Q: How can an antibody grip a surface where aromatic and aliphatic side chains lie among charged ones that are costly to pull out of water? The target is a methyltransferase domain protein from Leptospira interrogans.

Target sequence: MLRFGIKEIIEFGCGLGFYTSFLRDFTGANVAGVDISEAAIRKAKEYFGDMDFFVMISNFLENIQNIRILCFQN

Starting antibody Fv: VH: EVQLVESGGALVQPGRSLRLSCAASGFTFNKRFMHWVRQAPGKGLEWVSGIGGSGFYTGYADSVKGRFTISRDNAKNSLYLQVNSLRAEDTALYYCVKITATPIGPTFGFHPSSYWGQGTLVTVSS VL: DIVMTQFPLSLPVTPGEPASISCRSSQSLLDSDGNAFLDWYLQKPGQSPQLLIYLASNRASGVPDRFSGSGSGTDFTLKISRVEAEDVGVYYCMQDYDSYTFGQGTRLEIK

This is the structural model for those sequences.
């Protein structure tokens, strides 16, 4: 198990949360996902109820479009 | 092993109420979205209601809004459906349903799976 | 609510032959990410329904590869390349794009 001191991760453009769940398993961090699709987020919550998923507006994604993963350390 | 066991179905007269229950085991119940789906005898499937893991999010089919209330007790691993003002068209086998994602290998993510109980029969007859 | 229409409603098939079931939605089931929120369920005689296909074309766990799904938008197809006796039952499409709605079912029978 890799350890980098990372505690919190946000995945932008998470879709149905499959990669979000992989990131949690791989890093051991608290991982959340955001996506513009309300339908995808509802299904992500249904599939992976132990992680946080949020709907995000497209203007926010355009303003940070070069960021796919945002990490936080202690 | 995931198990869903429904109970509370009965033969009742129109206008009466019932409380349907679903006992869940084999998974972390408080984190899972749960559903009720019904099937009238000789008819197709109809989604009735759904509830999020914490109980904050609920949804209802138009045919039952205002009459049915979904709830859960996470300490008891139990899902409920309060069915009020029952009508003949509510006669059905009521299923407790869980949809989840199961891991497949360390690099492939998850595949969805569905788990259905055996159902509890509600018959509304005058 | 989104209306789901299946055809045919009854499908007699000779064992070993292919079968095809169509499903049409009253509006597009595609989200902004391009996902098609259409599932297929099989209810075998005397049993609870089981998931066969999710997101229009992906087989659920344990589903044989003779089952395949296709389509996008409003028109979807479930195909069985070679029907076996164990495939008998009622097939339902279901949308979960907005709320949940089942089609009326297609009864597959061996003739």

A: It has to cover the nonpolar patches while offering partners to the polar groups it buries. None of these antibodies has been made or assayed, so structures and outcomes alike are predictions. H: and L: mark the heavy and light chains, each numbered sequentially, and unprefixed residues are the target's.

Q: The first mutant has serine in place of H:His111, tyrosine in place of L:Asp31 and leucine in place of L:Tyr97. How does it fare?

A: H:His111 has no steady target contact, L:Asp31 hydrogen-bonds to Ser37, and L:Tyr97 rests on Ala39 with a backbone hydrogen bond to Arg42. The mutant scores below the start, which remains the running best. L:Tyr31 meets Gly15, Ser37 and Ala40 and bonds to Asp35 instead of Ser37, while L:Leu97 only grazes Ala39 and Arg42. No single mutation can be blamed.

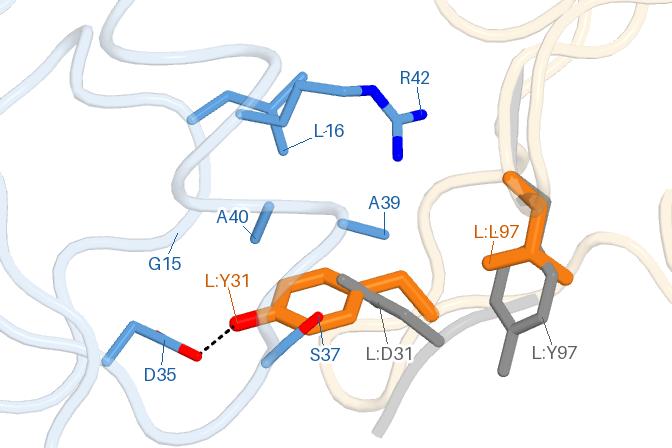
Tyrosine in place of L:Asp31 and leucine in place of L:Tyr97 near Asp35, Ser37 and Arg42, with old side chains overlaid in gray, new ones orange and target residues blue. The close-ups each come from a single predicted structure, whose polar contacts are dashed; the discussion ignores those that don't recur across predictions.

Q: What about tyrosine in place of H:Phe110?

A: This CDR-H3 ring lies against Phe18, Ser21 and Phe48. Tyrosine scores above the start and becomes the running best. It keeps those contacts and adds hydrogen bonds to Arg24 and Asp25, so its hydroxyl probably suits the charged rim of this aromatic patch. Nearby, H:Thr100 and H:Ala101 gain hydrogen bonds to the Tyr47 backbone, and H:Phe108 reaches Asp25.

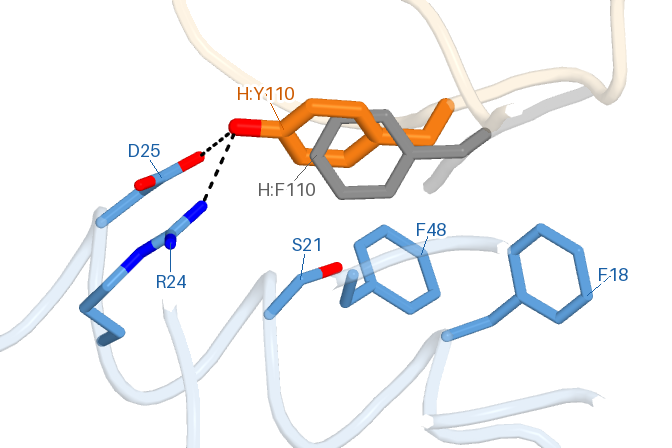
Tyrosine in place of H:Phe110, with Phe18, Arg24, Asp25 and Phe48.

Q: And arginine in place of H:Ala101?

A: The alanine nestles against Tyr47 and Phe48, pairing backbones with Tyr47. Arginine scores far below the running best. No reliable pose emerges, but a long, charged side chain plausibly cannot fit where a methyl group sits.

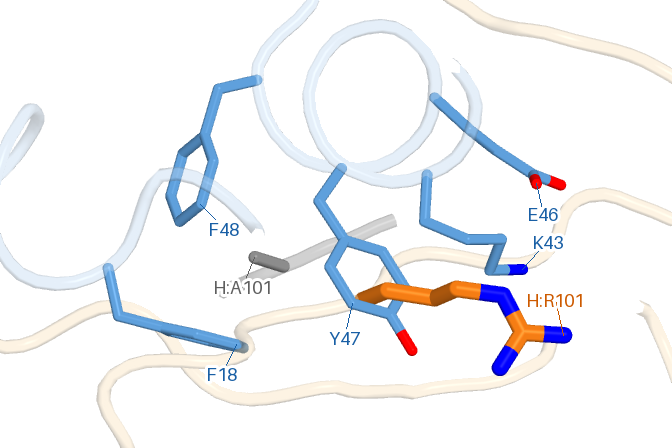
Arginine in place of H:Ala101, overlaid on the earlier pose beside Tyr47 and Phe48.

Q: What of tyrosine in place of L:Asp31, phenylalanine in place of L:Leu55 and leucine in place of L:Tyr97?

A: L:Leu55, in CDR-L2, touches Leu16, while the other two engage Ser37, Ala39 and Arg42. This combination scores far below the running best. The complex cannot be placed with confidence, leaving the cause open.

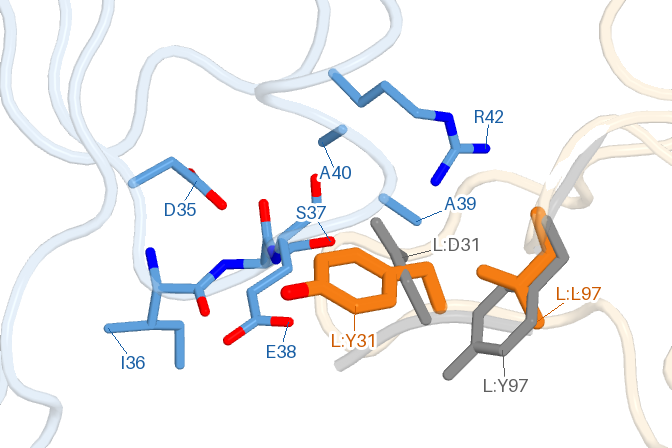
Tyrosine in place of L:Asp31 and leucine in place of L:Tyr97, overlaid on the earlier pose near Ser37, Ala39 and Arg42.

Q: Suppose it has methionine in place of H:Phe108, valine in place of L:Asp31 and phenylalanine in place of L:Leu55?

A: H:Phe108 covers Phe22, Asp25 and Phe26, and the light-chain pair contact Ser37 and Leu16. The result scores far below the running best, with no dependable pose. Valine's side chain cannot hydrogen-bond and methionine lacks a flat ring, but their effects cannot be separated from the third mutation's.

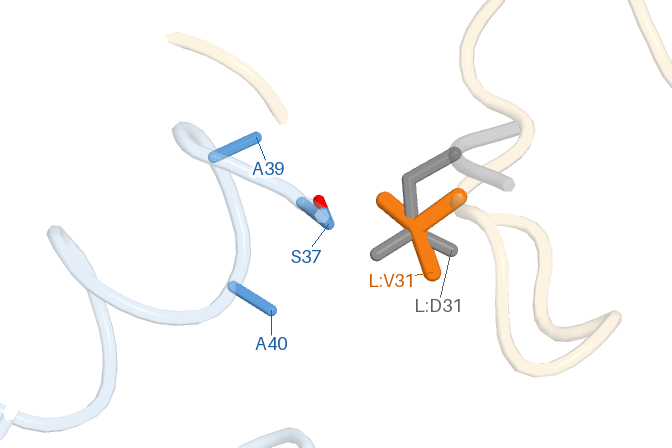
Valine in place of L:Asp31, with Ser37, Ala39 and Ala40.

Q: How does leucine in place of L:Asp33 do?

A: This CDR-L1 aspartate sits near Asp35, another negative charge. Leucine scores far below the running best. It removes the like-charge pairing and touches Ser37, so the contacts don't explain the drop. Perhaps this loop position prefers a polar residue.

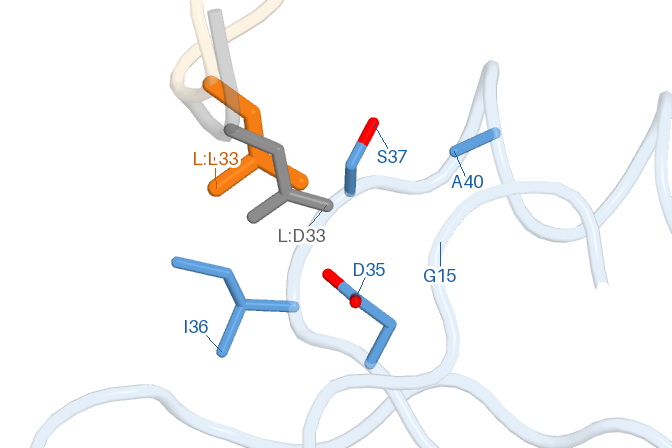
Leucine in place of L:Asp33, near Asp35 and Ser37.

Q: And phenylalanine in place of L:Leu55 alone?

A: The leucine leans on Leu16. Phenylalanine scores below the running best. It keeps Leu16 and reaches Tyr47, and H:Tyr110 gains a bond to Ser21. However, Tyr47 loses its contact with H:Ile99 and its hydrogen bonds to H:Thr100 and H:Ala101, suggesting that the larger ring disturbs the heavy chain's hold.

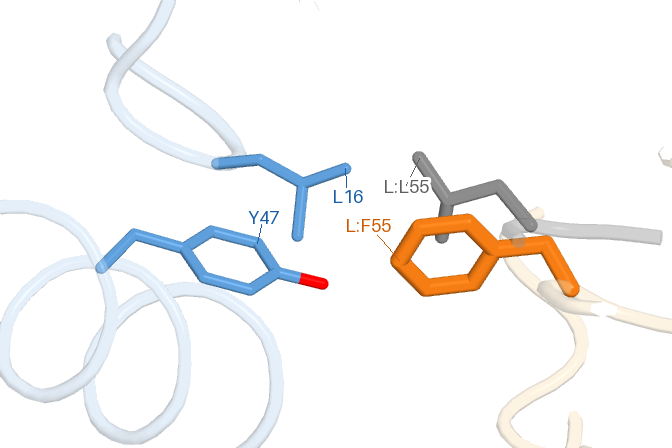
Phenylalanine in place of L:Leu55, with Leu16 and Tyr47.

Q: What happens with methionine in place of H:Thr107, phenylalanine in place of L:Leu55 and glutamate in place of L:Asp96?

A: H:Thr107 has no lasting contact and L:Leu55 touches Leu16. L:Asp96, in CDR-L3, has a salt bridge to Lys43 and a backbone hydrogen bond to Arg42. Together the mutations score far below the running best. Glutamate keeps the bridge and bonds to Tyr47, methionine brushes Phe22, and phenylalanine stays on Leu16. H:His35 loses its bond to Glu46, while H:Ile99 and H:Thr100 release Tyr47, so added bulk may again unsettle the heavy chain.

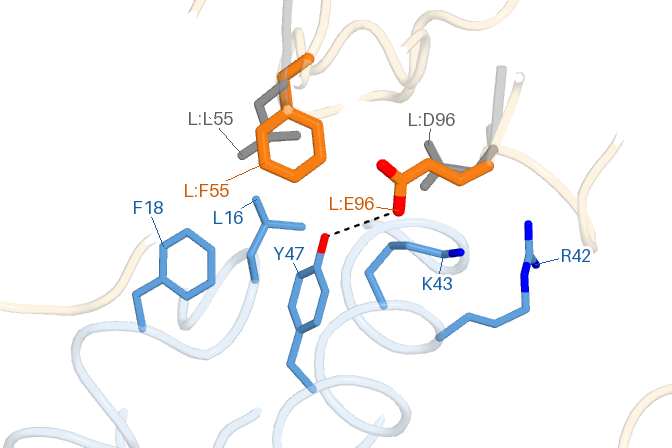
Glutamate in place of L:Asp96 and phenylalanine in place of L:Leu55, with Leu16, Lys43 and Tyr47.

Q: How about aspartate in place of L:Ser32, asparagine in place of L:Asp33 and threonine in place of L:Asp96?

A: L:Ser32 skims Ile36 and Ser37, L:Asp33 faces Asp35, and L:Asp96 pairs with Lys43. This mutant scores below the running best. L:Asp32 contacts Ile36, L:Asn33 hydrogen-bonds to Asp35, and L:Thr96 to Lys43, whose salt bridge passes to L:Asp39. Losses elsewhere may outweigh these gains: H:Tyr110 gives up its Arg24 bond and H:Phe108 leaves Phe26.

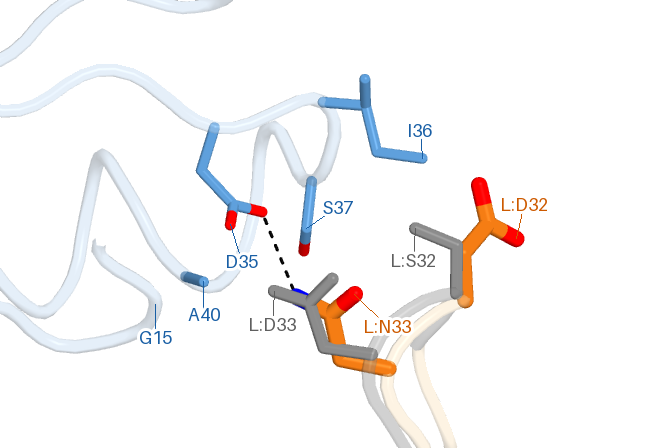
Asparagine in place of L:Asp33 and aspartate in place of L:Ser32, near Asp35 and Ile36.

Q: And methionine in place of H:Phe33, proline in place of H:Ile99 and tryptophan in place of L:Tyr100?

A: All three original residues contact Glu46, the tyrosine through a hydrogen bond. H:Phe33 also touches Lys45, and H:Ile99 touches Tyr47. The trio scores far below the running best. Without a trustworthy pose, disruption around Glu46 is only a guess.

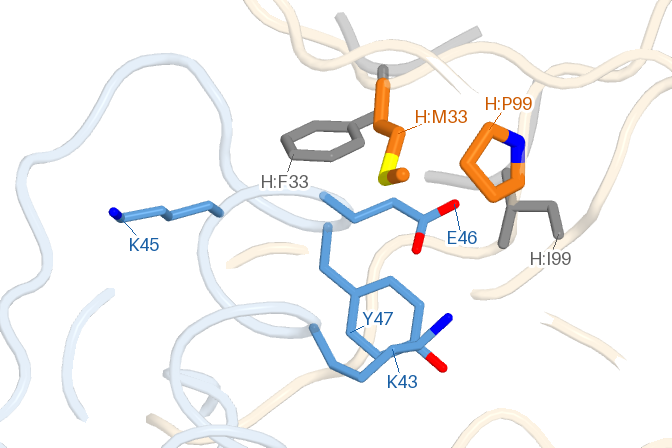
Methionine in place of H:Phe33 and proline in place of H:Ile99, overlaid on the earlier pose near Lys45, Glu46 and Tyr47.

Q: What comes of serine in place of H:His111, threonine in place of H:Ser113 and leucine in place of L:Tyr97?

A: Neither CDR-H3 residue steadily touches the target, while L:Tyr97 meets Ala39 and Arg42. Scoring above the running best, this mutant takes over, and all three mutations carry forward. Leucine keeps the backbone bond to Arg42 but loses Ala39, and H:Phe33 gains contact with Arg42. The new heavy-chain residues still make no steady contact. They may shape the loop, but the contacts don't clearly explain the gain.

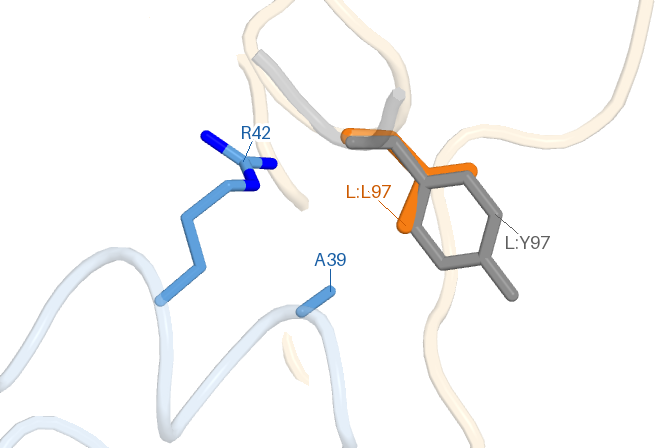
Leucine in place of L:Tyr97, with Ala39 and Arg42.

Q: What does leucine in place of H:Tyr110 do?

A: The tyrosine lies against Phe18, Ser21, Asp25 and Phe48, bonding to Arg24 and Asp25. With leucine, the design scores far below the running best. Only the Phe18 and Phe48 contacts survive, suggesting that hydrophobicity cannot replace the ring's reach and hydroxyl.

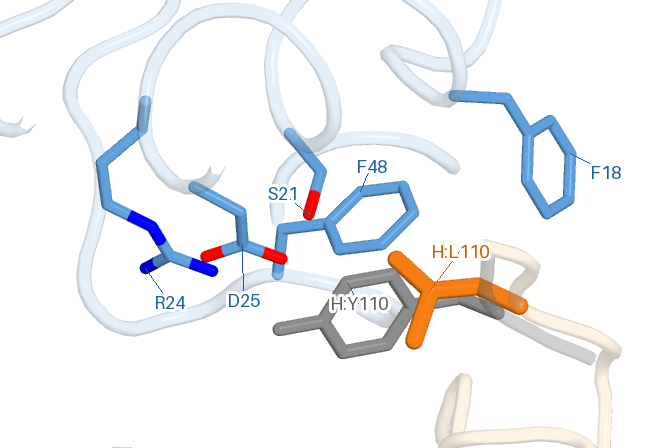
Leucine in place of H:Tyr110, with Phe18, Arg24, Asp25 and Phe48.

Q: And phenylalanine in place of H:Tyr110, tyrosine in place of L:Asp31 and serine in place of L:Asn35?

A: H:Tyr110 bonds to Arg24 and Asp25, L:Asp31 bonds to Ser37, and L:Asn35 grazes Leu16 and Ala40. These score below the running best. L:Tyr31 bonds to Asp35 and the Gly15 backbone, L:Ser35 has no steady contact, and H:Phe110 lacks both hydrogen bonds. That loss probably contributes, given the earlier single mutation there.

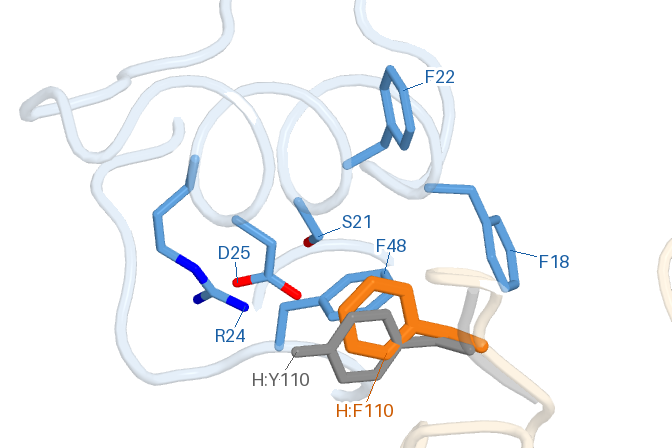
Phenylalanine in place of H:Tyr110, with Phe18, Arg24, Asp25 and Phe48.

Q: What about aspartate in place of L:Ser32 by itself?

A: The serine lightly brushes Ile36 and Ser37. Aspartate scores about level with the running best and is not kept. It contacts both more fully, which apparently adds little.

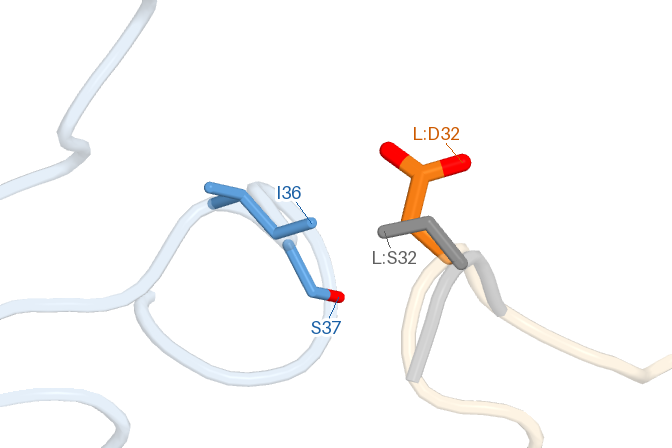
Aspartate in place of L:Ser32, with Ile36 and Ser37.

Q: And serine in place of L:Asp31?

A: The aspartate rests against Ser37 and hydrogen-bonds to it. This mutant scores far below the running best. Serine scarcely reaches Ser37, and is probably too short to keep the bond.

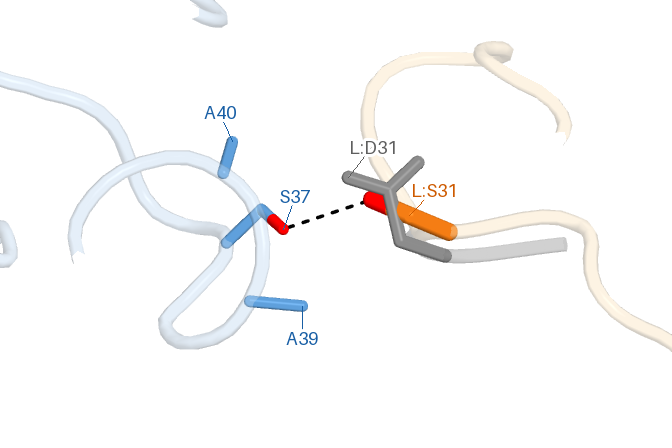
Serine in place of L:Asp31, with Ser37, Ala39 and Ala40.

Q: Which design is best overall?

A: It has tyrosine in place of H:Phe110, serine in place of H:His111, threonine in place of H:Ser113 and leucine in place of L:Tyr97. It scores far above the start, with moderate confidence in its predicted interface.

Final sequence: VH: EVQLVESGGALVQPGRSLRLSCAASGFTFNKRFMHWVRQAPGKGLEWVSGIGGSGFYTGYADSVKGRFTISRDNAKNSLYLQVNSLRAEDTALYYCVKITATPIGPTFGYSPTSYWGQGTLVTVSS VL: DIVMTQFPLSLPVTPGEPASISCRSSQSLLDSDGNAFLDWYLQKPGQSPQLLIYLASNRASGVPDRFSGSGSGTDFTLKISRVEAEDVGVYYCMQDLDSYTFGQGTRLEIK

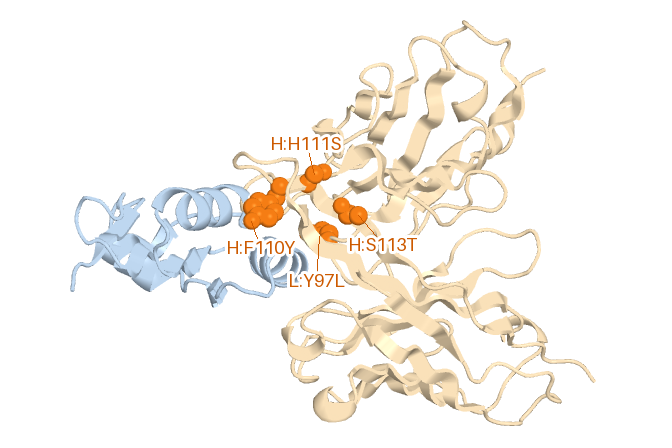
The final complex, with the target pale blue, the antibody pale orange and mutated side chains as orange spheres.

Q: What does this target want from a binder?

A: The predictions favor a CDR-H3 that covers the aromatic patch, with H:Phe108 on Phe22 and Phe26, and especially H:Tyr110 on Phe18 and Phe48, its hydroxyl reaching Arg24 and Asp25. They favor small H:Ala101 against Tyr47, modestly sized L:Leu55 on Leu16, and L:Asp31 bonding to Ser37. L:Asp96 pairs with Lys43, and H:His35 and L:Tyr100 hydrogen-bond to Glu46, though no mutant isolates their value or that of H:Phe108. The predictions argue against crowding Tyr47, shortening L:Asp31, stripping H:Tyr110 of its ring or hydroxyl, and trading L:Asp33 for leucine merely because it faces a like charge.